# Designing an antibody against a bacterial nucleotidyl transferase domain

An arginine sits on a loop of the target, a bacterial polymerase nucleotidyl transferase domain-containing protein, in a site otherwise made largely of acidic and hydrophobic residues. The binder is an antibody Fv.

Target sequence: MLTSFTQGEKMKKTLKQNVLAKLHALKPELAARYRVKGMELFGSVSRDEQHGKSDIDLLVEFSENADMFDLVGLGLFLEERLHRKVDVIPKKALRAELQSAVLAEAIVV

Starting binder: VH: QVQLVQSGAEVKKPGASVKVSCKASGYTGRYYYINWVRQAPGQGLEWMGDISITYDVKQYDKKFQGRVTMTRDTSISTAYMELSRLRSDDTAVYYCARERAFPIPPGGMDVWGQGTTVTVSS VL: DIQMTQSPSFLSASVGDRVTITCRASQGISNNLAWYQQKPEKAPKRLIYAASILASGVPSRFSGSGSGTEFTLTISSLQPEDFATYYCQQYGSSLRTFGQGTKLEIK

Here is the predicted structure of the unmutated complex.
């Protein structure tokens, strides 16, 4: 961590790197509070193609007994912590015709 | 406030091709499809296929496989449908229609273009 | 392909009548069904989605119900502007299909 202050400060950190770090730190709370089993970042941020206030797109695998409150609550919680809009897409809701394109760009958190 | 504006009417001879454009204005959302639906005179709606604008993923009804090509140009927010080897029974009004890719719940085609009349005659 | 069969194909009714249009899918589609209204020389307009959710700006006299393979569009009290052709459409599979349409005419 301190080494990253000196050497890492020479390299411009991306929005992607920042988002992934924050999501990693939040994983235990998301699992306990919102029944999150796994997360993958996709969309423009995963491709480093964001501009302005691009939304953050997450594929989320939930525990079997998760509900709409978990989905909505997760989105609002993450917006508060990441200071950007977060679209939470349940992984099982991913339409078949988009599956290979979306998963090809997805980054496991 | 999203609008889809289509290109103008076309008259074609059998064997020719037609390319219809569909330009989106206003906020379309980040993930959506453009569906192409046609309607022959006095007939019902016939789904031809769709294209995912963000991912460029295409699906065609088997009736049109080999004759239809759906493309898009995201720099001008425009989708295209090209139908080749036209026959007189391809005479129809051709519609484009938006479908959001990730709605919860899914919603079908929520915004429609005005239609493009294509007439195929000798 | 999932075939959609509407009934009736043609319906004559008076202003104030209650009208029911039925749509049957050849396979289960859960609630992945939309209803559209089309007036002559106009583009279709979405009325109902997810089988029962009223689209924004659509009058409350329209309602939808059903799940699986059987679906119903109901107009509780016909108005003059409701005389049109109505289509159901499934999006429960990658390949979308429309019913053949129901033309609703004034008696």
């Amino acid at each position: 961590m301190l080494t990253s202050f000196t050497q890492g400060e020479k390299m411009k950190k991306t929005l992607k790197q920042n988002v992934l770090a924050k999501l990693h730190a939040l994983k235990p709370e998301l699992a306990a509070r919102y029944r999150v089993k796994g997360m993958e970042l996709f969309g423009s941020v995963s491709r480093d193609e964001q501009h302005g206030k691009s939304d953050i797109d997450l594929l989320v695998e939930f525990s079997e007994n998760a509900d709409m409150f978990d989905l909505v609550g997760l989105g609002l919680f993450l917006e508060e912590r990441l200071h950007r809009k977060v679209d939470v897409i349940p992984k099982k809701a991913l339409r078949a015709e988009l599956q290979s394109a979306v998963l090809a760009e997805a980054i496991v958190v | 406030q999203v609008q889809l504006v289509q290109s103008g009417a076309e008259v074609k001879k059998p064997g020719a091709s037609v390319k219809v454009s569909c330009k989106a204005s206003g906020y379309t959302g980040r993930y959506y499809y453009i569906n192409w639906v046609r309607q022959a005179p006095g007939q019902g709606l016939e789904w031809m296929g769709d294209i995912s604008i963000t991912y460029d993923v295409k699906q065609y009804d088997k009736k049109f496989q080999g004759r239809v090509t759906m493309t898009r140009d995201t720099s001008i927010s425009t989708a295209y449908m090209e139908l080749s080897r036209l026959r007189s029974d391809d005479t129809a009004v051709y519609y484009c229609a938006r479908e959001r890719a990730f709605p919860i719940p899914p919603g079908g085609m929520d915004v429609w273009g005005q239609g493009t009349t294509v007439t195929v005659s000798s | 392909d999932i075939q959609m069969t509407q009934s009736p194909s043609f319906l004559s009714a008076s202003v104030g009548d209650r009208v029911t249009i039925t749509c049957r899918a050849s396979q289960g589609i859960s609630n992945n069904l939309a209803w559209y209204q089309q007036k002559p020389e106009k583009a279709p307009k979405r009325l109902i989605y997810a089988a029962s959710i009223l689209a924004s700006g659509v009058p409350s006299r329209f309602s939808g119900s059903g799940s699986g393979t059987e679906f119903t569009l109901t107009i509780s009290s016909l108005q003059p502007e409701d005389f049109a052709t109505y289509y159901c459409q499934q999006y429960g599979s990658s390949l979308r299909t429309f019913g053949q349409g129901t033309k609703l005419e004034i008696k």

Every structure and every effect on binding here is computed by a predictive model rather than measured. Each candidate changes the template, meaning the best design so far. Numbering runs sequentially along each chain; binder residues are marked heavy-chain or light-chain, and unmarked residues belong to the target.

## Candidate 1

What do heavy-chain R30N and Y31K in CDR-H1 do alongside heavy-chain F102T in CDR-H3? They are predicted to weaken binding greatly.

In the template, the arginine forms salt bridges with D55, D57 and D87, the tyrosine hydrogen-bonds to D57, and the phenylalanine rests against F42, I89, L94 and L98. The candidate cannot be placed reliably, so lost charge and lost rings are both suspects.

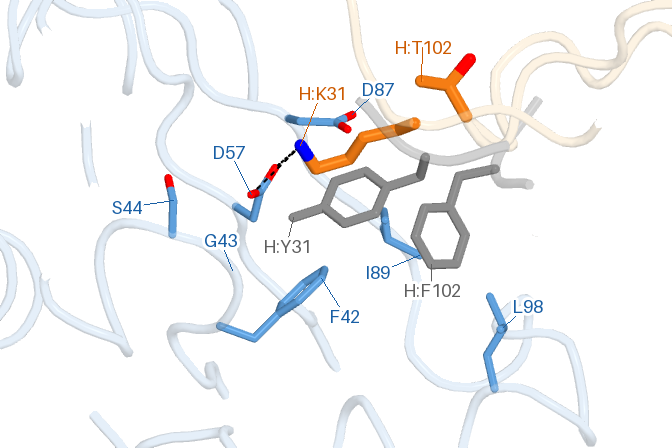
Heavy-chain F102T and Y31K near F42, D57 and I89, with old side chains gray, new ones orange and target residues blue. Here and below, any dashes link polar atoms that lie close in one sampled model; a bond that most other predictions lack is treated as absent in the text.

## Candidate 2

How about heavy-chain R30K with heavy-chain D56N in CDR-H2? Predicted binding is stronger, and this becomes the template.

Lysine keeps the positive charge, touching D55 and pairing with D57, though this model lacks the arginine's other salt bridges. Heavy-chain position 56 makes no lasting contact before or after. The contacts do not explain the gain.

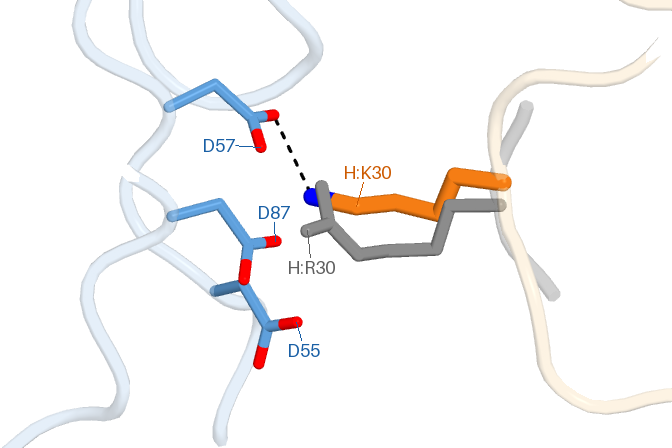
Heavy-chain R30K beside D55, D57 and D87.

## Candidate 3

What follows from heavy-chain Y33T, S52D and G107S, one in each heavy-chain CDR? The candidate scores far below the template.

The tyrosine lies against R95, E97 and L98, hydrogen-bonding to the charged pair, whereas threonine only grazes R95. The aspartate brings a charge against hydrophobic L98, and the new serine finds no stable partner. The lost ring and the misplaced charge are both plausible causes.

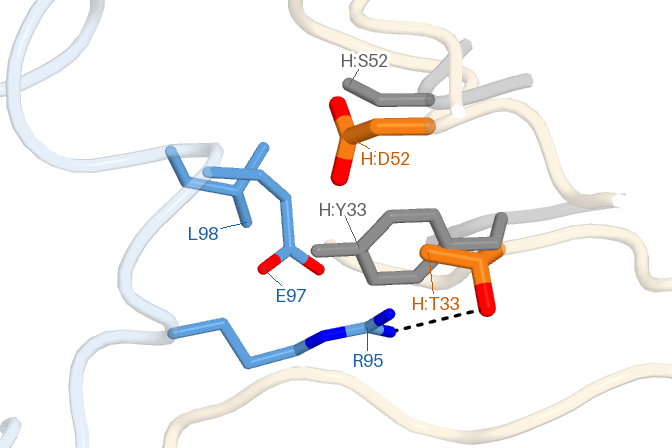
Heavy-chain Y33T and S52D with R95, E97 and L98.

## Candidate 4

Does heavy-chain I104V in CDR-H3 matter? It is predicted to be beneficial and is carried forward.

Isoleucine touches M68, L71 and P90, while valine, one carbon smaller, holds no steady contact in this model. Some packing on R95 and L98 also disappears elsewhere, leaving the improvement unexplained.

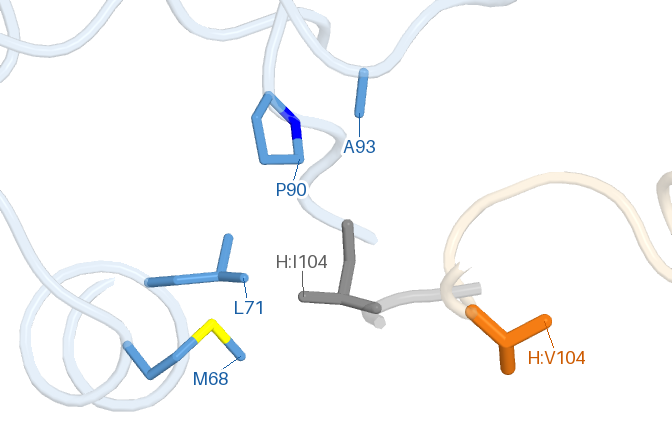
Heavy-chain I104V near M68, L71 and P90.

## Candidate 5

What happens with heavy-chain R100L in CDR-H3 and light-chain G92Y in CDR-L3? The pair is predicted to be neutral, so the template stays.

The heavy-chain position has no regular target partner, and the light-chain position merely brushes R95, before and after. Added packing elsewhere on P90, R95 and L98 brings no clear advantage.

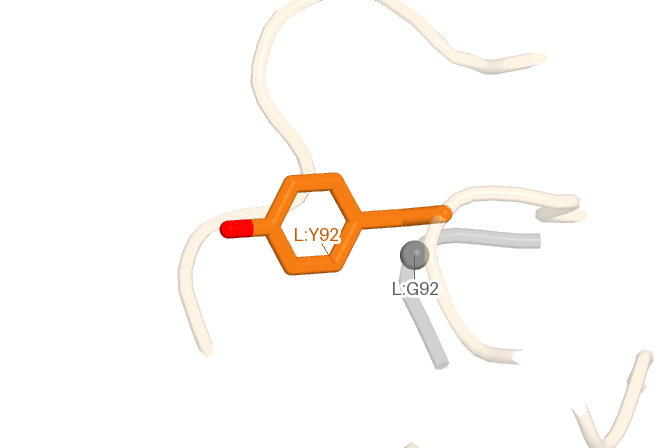
Light-chain G92Y, with no target residue close enough to draw.

## Candidate 6

And light-chain G92Y alone? Predicted binding is essentially unchanged, and the change is not kept. Tyrosine, like glycine, hardly reaches R95, so its ring seems to be tolerated without being used.

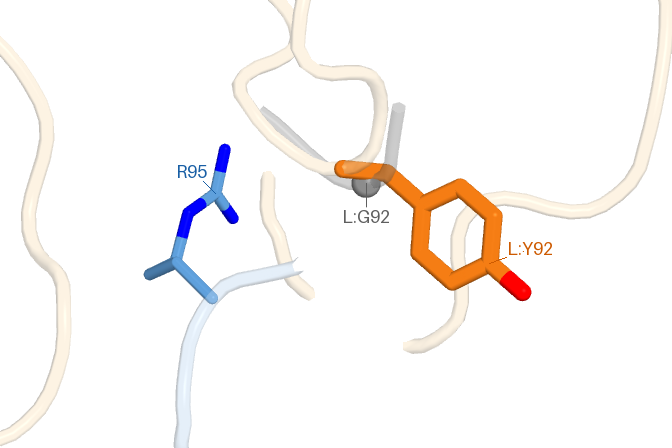
Light-chain G92Y beside R95.

## Candidate 7

What does heavy-chain Y55G do in CDR-H2? It is predicted to diminish binding sharply.

The tyrosine covers A101 and V102 on a target helix and hydrogen-bonds to E105. Glycine has no side chain for either job, and no dependable binding pose emerges. This suggests that the tyrosine is an anchor.

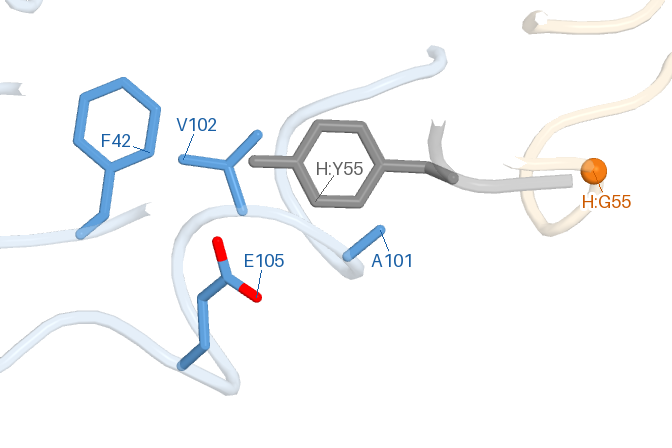
Heavy-chain Y55G laid onto the template's pose, near A101, V102 and E105.

## Candidate 8

How does heavy-chain K30Y fare? Predicted binding is much weaker.

In the current template, the lysine forms salt bridges with D55, D57 and D87. Tyrosine trades these for a hydrogen bond to R47, apparently a poor substitute for a positive charge among clustered aspartates.

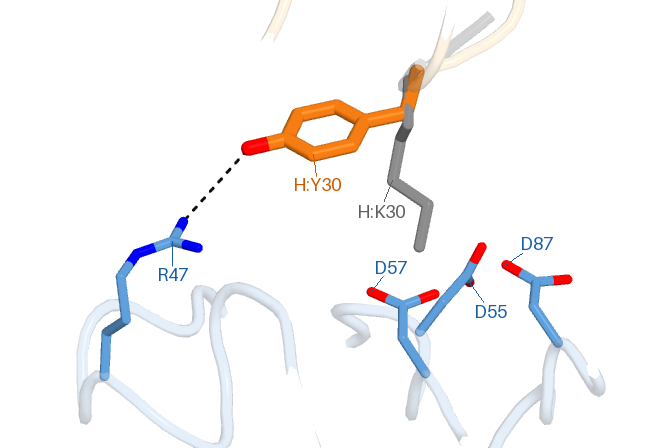
Heavy-chain K30Y with R47, D55, D57 and D87.

## Candidate 9

What comes of combining heavy-chain S52A and P103A with light-chain G92Y? Together they are predicted to boost binding, and all three enter the template.

The CDR-H3 alanine gives up the proline's contacts with D87 and I89, while the other changed positions still only skim L98 and R95. Elsewhere, heavy-chain Y33, F102 and V104 gain packing on R95, L98 and P90, respectively. Candidate 5 gains the same contacts without benefit, so they cannot be the whole explanation, and neither alanine is tested alone.

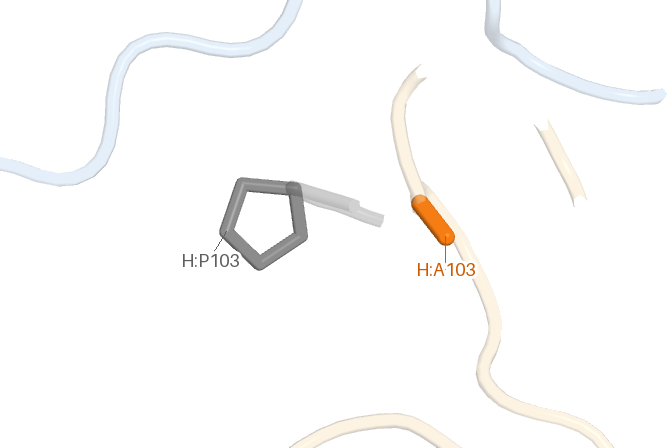
Heavy-chain P103A, with the old binder laid onto the new pose and no target residue close enough to draw.

## Candidate 10

Where do heavy-chain Y33I, I53F and V104I lead? The combination is predicted to be strongly deleterious.

Replacing the tyrosine removes its packing and its hydrogen bond to E97. The CDR-H2 phenylalanine finds no steady partner, and the restored isoleucine touches only P90, where valine now also reaches M68 and L71. Light-chain hydrogen bonds to R95 and E97 vanish too. No single change can be blamed.

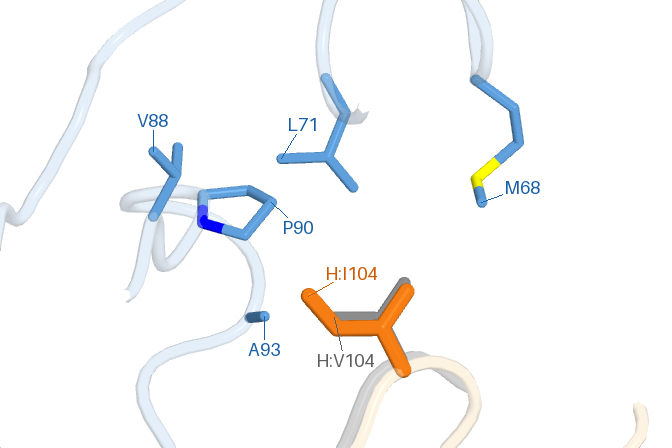
Heavy-chain V104I near M68, L71 and P90.

## Candidate 11

Does light-chain Y92H make a difference? It scores level with the template, which is retained. Either ring makes only glancing contact with R95, consistent with a permissive position at the interface's edge.

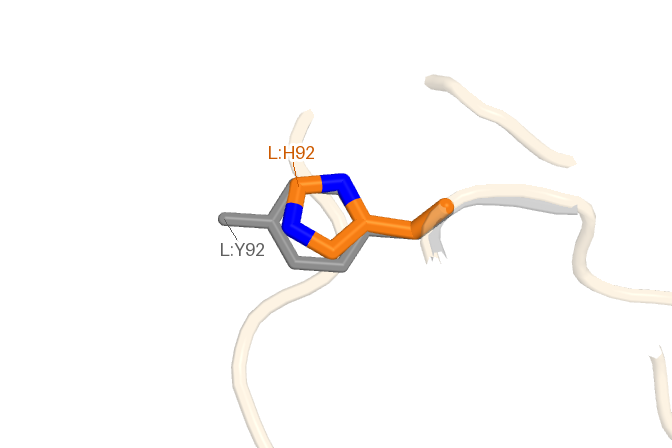
Light-chain Y92H, with no target residue within drawing range.

## Candidate 12

What about heavy-chain Y55H? It is predicted to weaken binding.

Histidine keeps the hydrogen bond to E105 and the contact with A101 but loses V102. The smaller, more polar ring probably covers this hydrophobic stretch of helix less well.

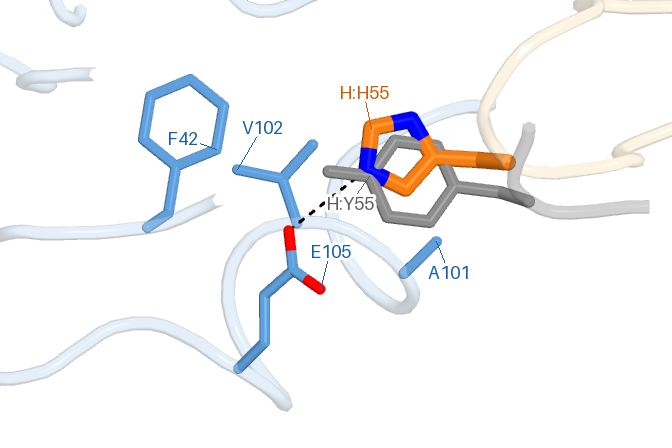
Heavy-chain Y55H beside A101, V102 and E105.

## Candidate 13

How does heavy-chain Y33K compare? It scores below the template.

Lysine forms a salt bridge with E97 but gives up the ring's packing across R95, E97 and L98. Light-chain S93 and S94 also lose their hydrogen bonds. A matching charge seems not to replace a broad aromatic surface here.

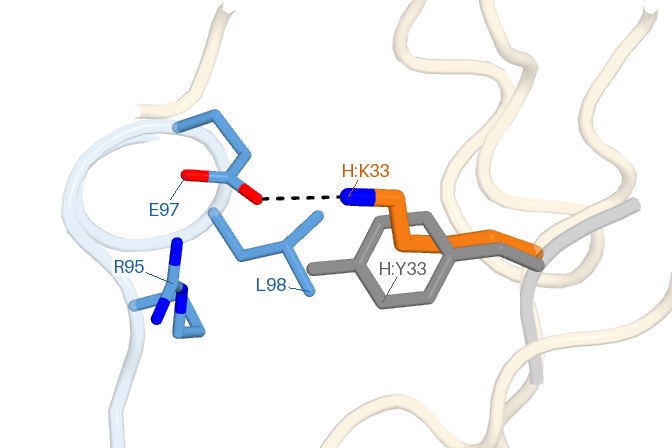
Heavy-chain Y33K with R95, E97 and L98.

## Candidate 14

What is the effect of light-chain R96Y in CDR-L3? Predicted binding is far weaker.

The arginine sits near the like-charged R95, but it also pairs with E97. Tyrosine removes both interactions, and light-chain S93 and S94 lose their hydrogen bonds to R95 and E97. That network appears to outweigh any repulsion.

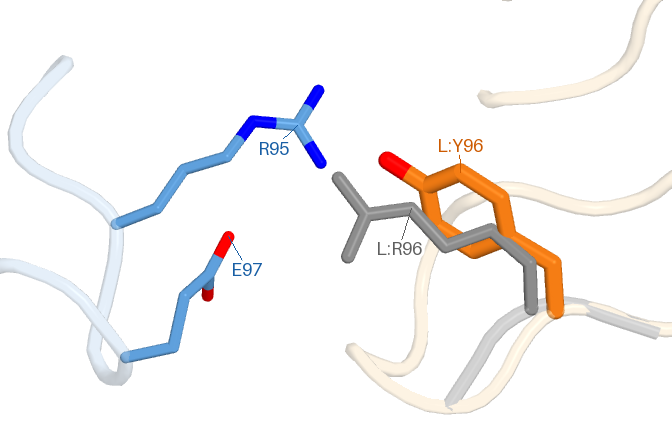
Light-chain R96Y beside R95 and E97.

## Candidate 15

What do heavy-chain K30R, Y55F and F102L do together? They are predicted to diminish binding.

Arginine preserves the lysine's salt bridges. The new phenylalanine lies along the helix but lacks the hydroxyl that bonds to E105, and leucine retains F42 and I89 while losing L94 and L98. Either loss could contribute.

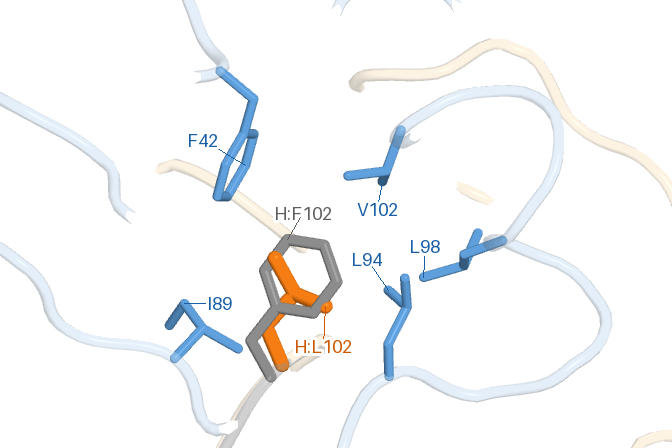
Heavy-chain F102L among F42, I89, L94 and L98.

## Candidate 16

What happens with heavy-chain F102Y? It scores far below the template.

Of the phenylalanine's partners, F42, I89, L94 and L98, tyrosine keeps only I89, and heavy-chain Y33 lets go of E97. Burying a hydroxyl among hydrophobic residues is costly, which may force the interface to shift.

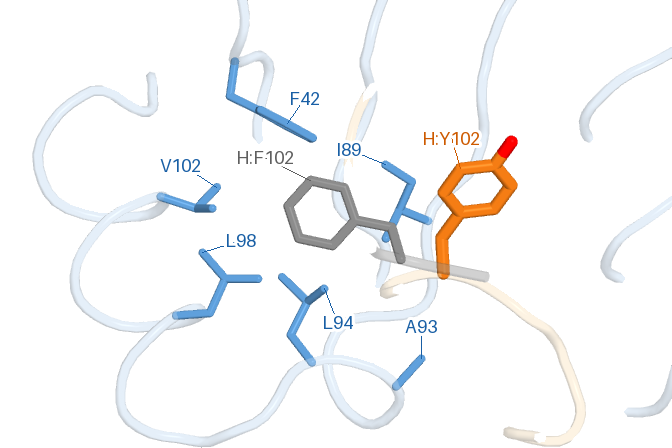
Heavy-chain F102Y with F42, I89, L94 and L98.

## Candidate 17

How does heavy-chain A101V in CDR-H3 combine with light-chain Y91D and R96L in CDR-L3? The set is predicted to weaken binding markedly.

Valine, like alanine, scarcely meets L98. The aspartate loses the tyrosine's backbone hydrogen bond to R95, and leucine cannot pair with E97. A salt bridge from heavy-chain E99 to R95 appears but seemingly does not compensate. The result echoes candidate 14 without isolating a cause.

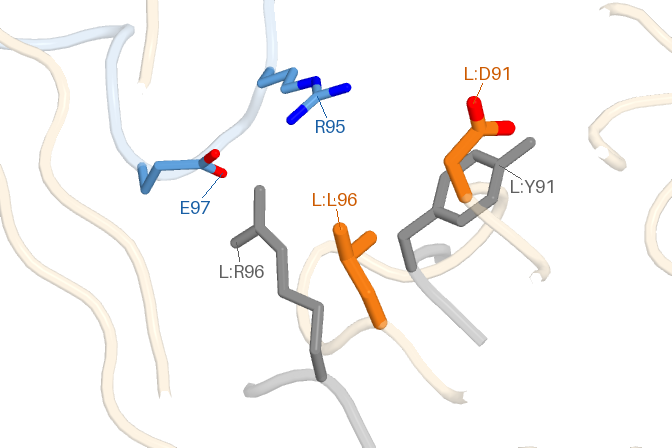
Light-chain R96L and Y91D near R95 and E97.

## Candidate 18

What results from heavy-chain Y55R and Q59R in CDR-H2 with light-chain S94T in CDR-L3? They are predicted to be highly deleterious.

In the template, the tyrosine holds A101, V102 and E105, while the glutamine and serine both contact E97. The candidate has no trustworthy pose, so its contacts cannot be read. Adding arginines near target glutamates is apparently not enough.

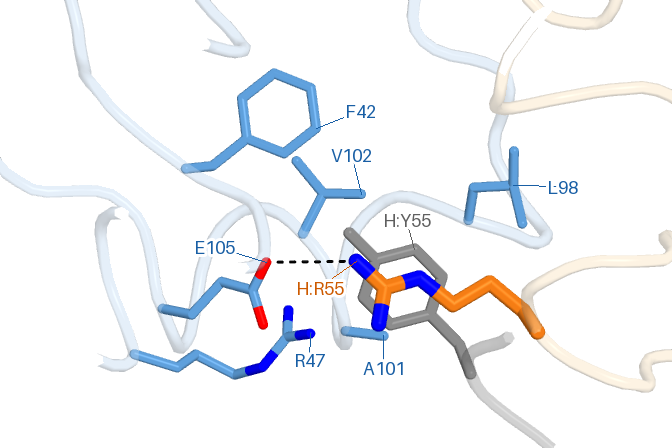
Heavy-chain Y55R near L98, A101, V102 and E105.

## What the target wants

The best design is candidate 9, whose predicted binding is far stronger than the start's. It carries heavy-chain R30K, S52A, D56N, P103A and I104V, plus light-chain G92Y.

Final binder: VH: QVQLVQSGAEVKKPGASVKVSCKASGYTGKYYYINWVRQAPGQGLEWMGDIAITYNVKQYDKKFQGRVTMTRDTSISTAYMELSRLRSDDTAVYYCARERAFAVPPGGMDVWGQGTTVTVSS VL: DIQMTQSPSFLSASVGDRVTITCRASQGISNNLAWYQQKPEKAPKRLIYAASILASGVPSRFSGSGSGTEFTLTISSLQPEDFATYYCQQYYSSLRTFGQGTKLEIK

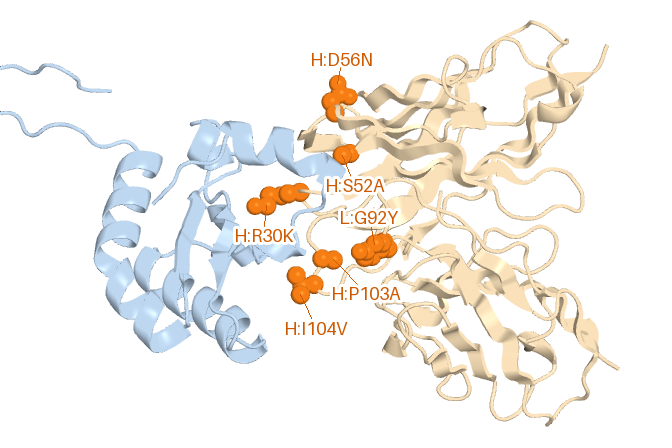
The final complex, target pale blue and binder pale orange, with side chains that differ from the start as orange spheres.

The predictions favor three aromatic anchors: heavy-chain F102 against F42, I89, L94 and L98; heavy-chain Y33 across R95, E97 and L98; and heavy-chain Y55 over A101 and V102, bonded to E105. They also favor positive charge at heavy-chain position 30, facing the aspartates, and at light-chain position 96, facing E97, with neighboring CDR-L3 residues hydrogen-bonding to R95 and E97. Valine is preferred to isoleucine at heavy-chain position 104, while light-chain position 92 accepts varied side chains.

The predictions argue against shrinking the anchors or swapping them for charged residues, adding a hydroxyl to heavy-chain F102, and removing either positive charge.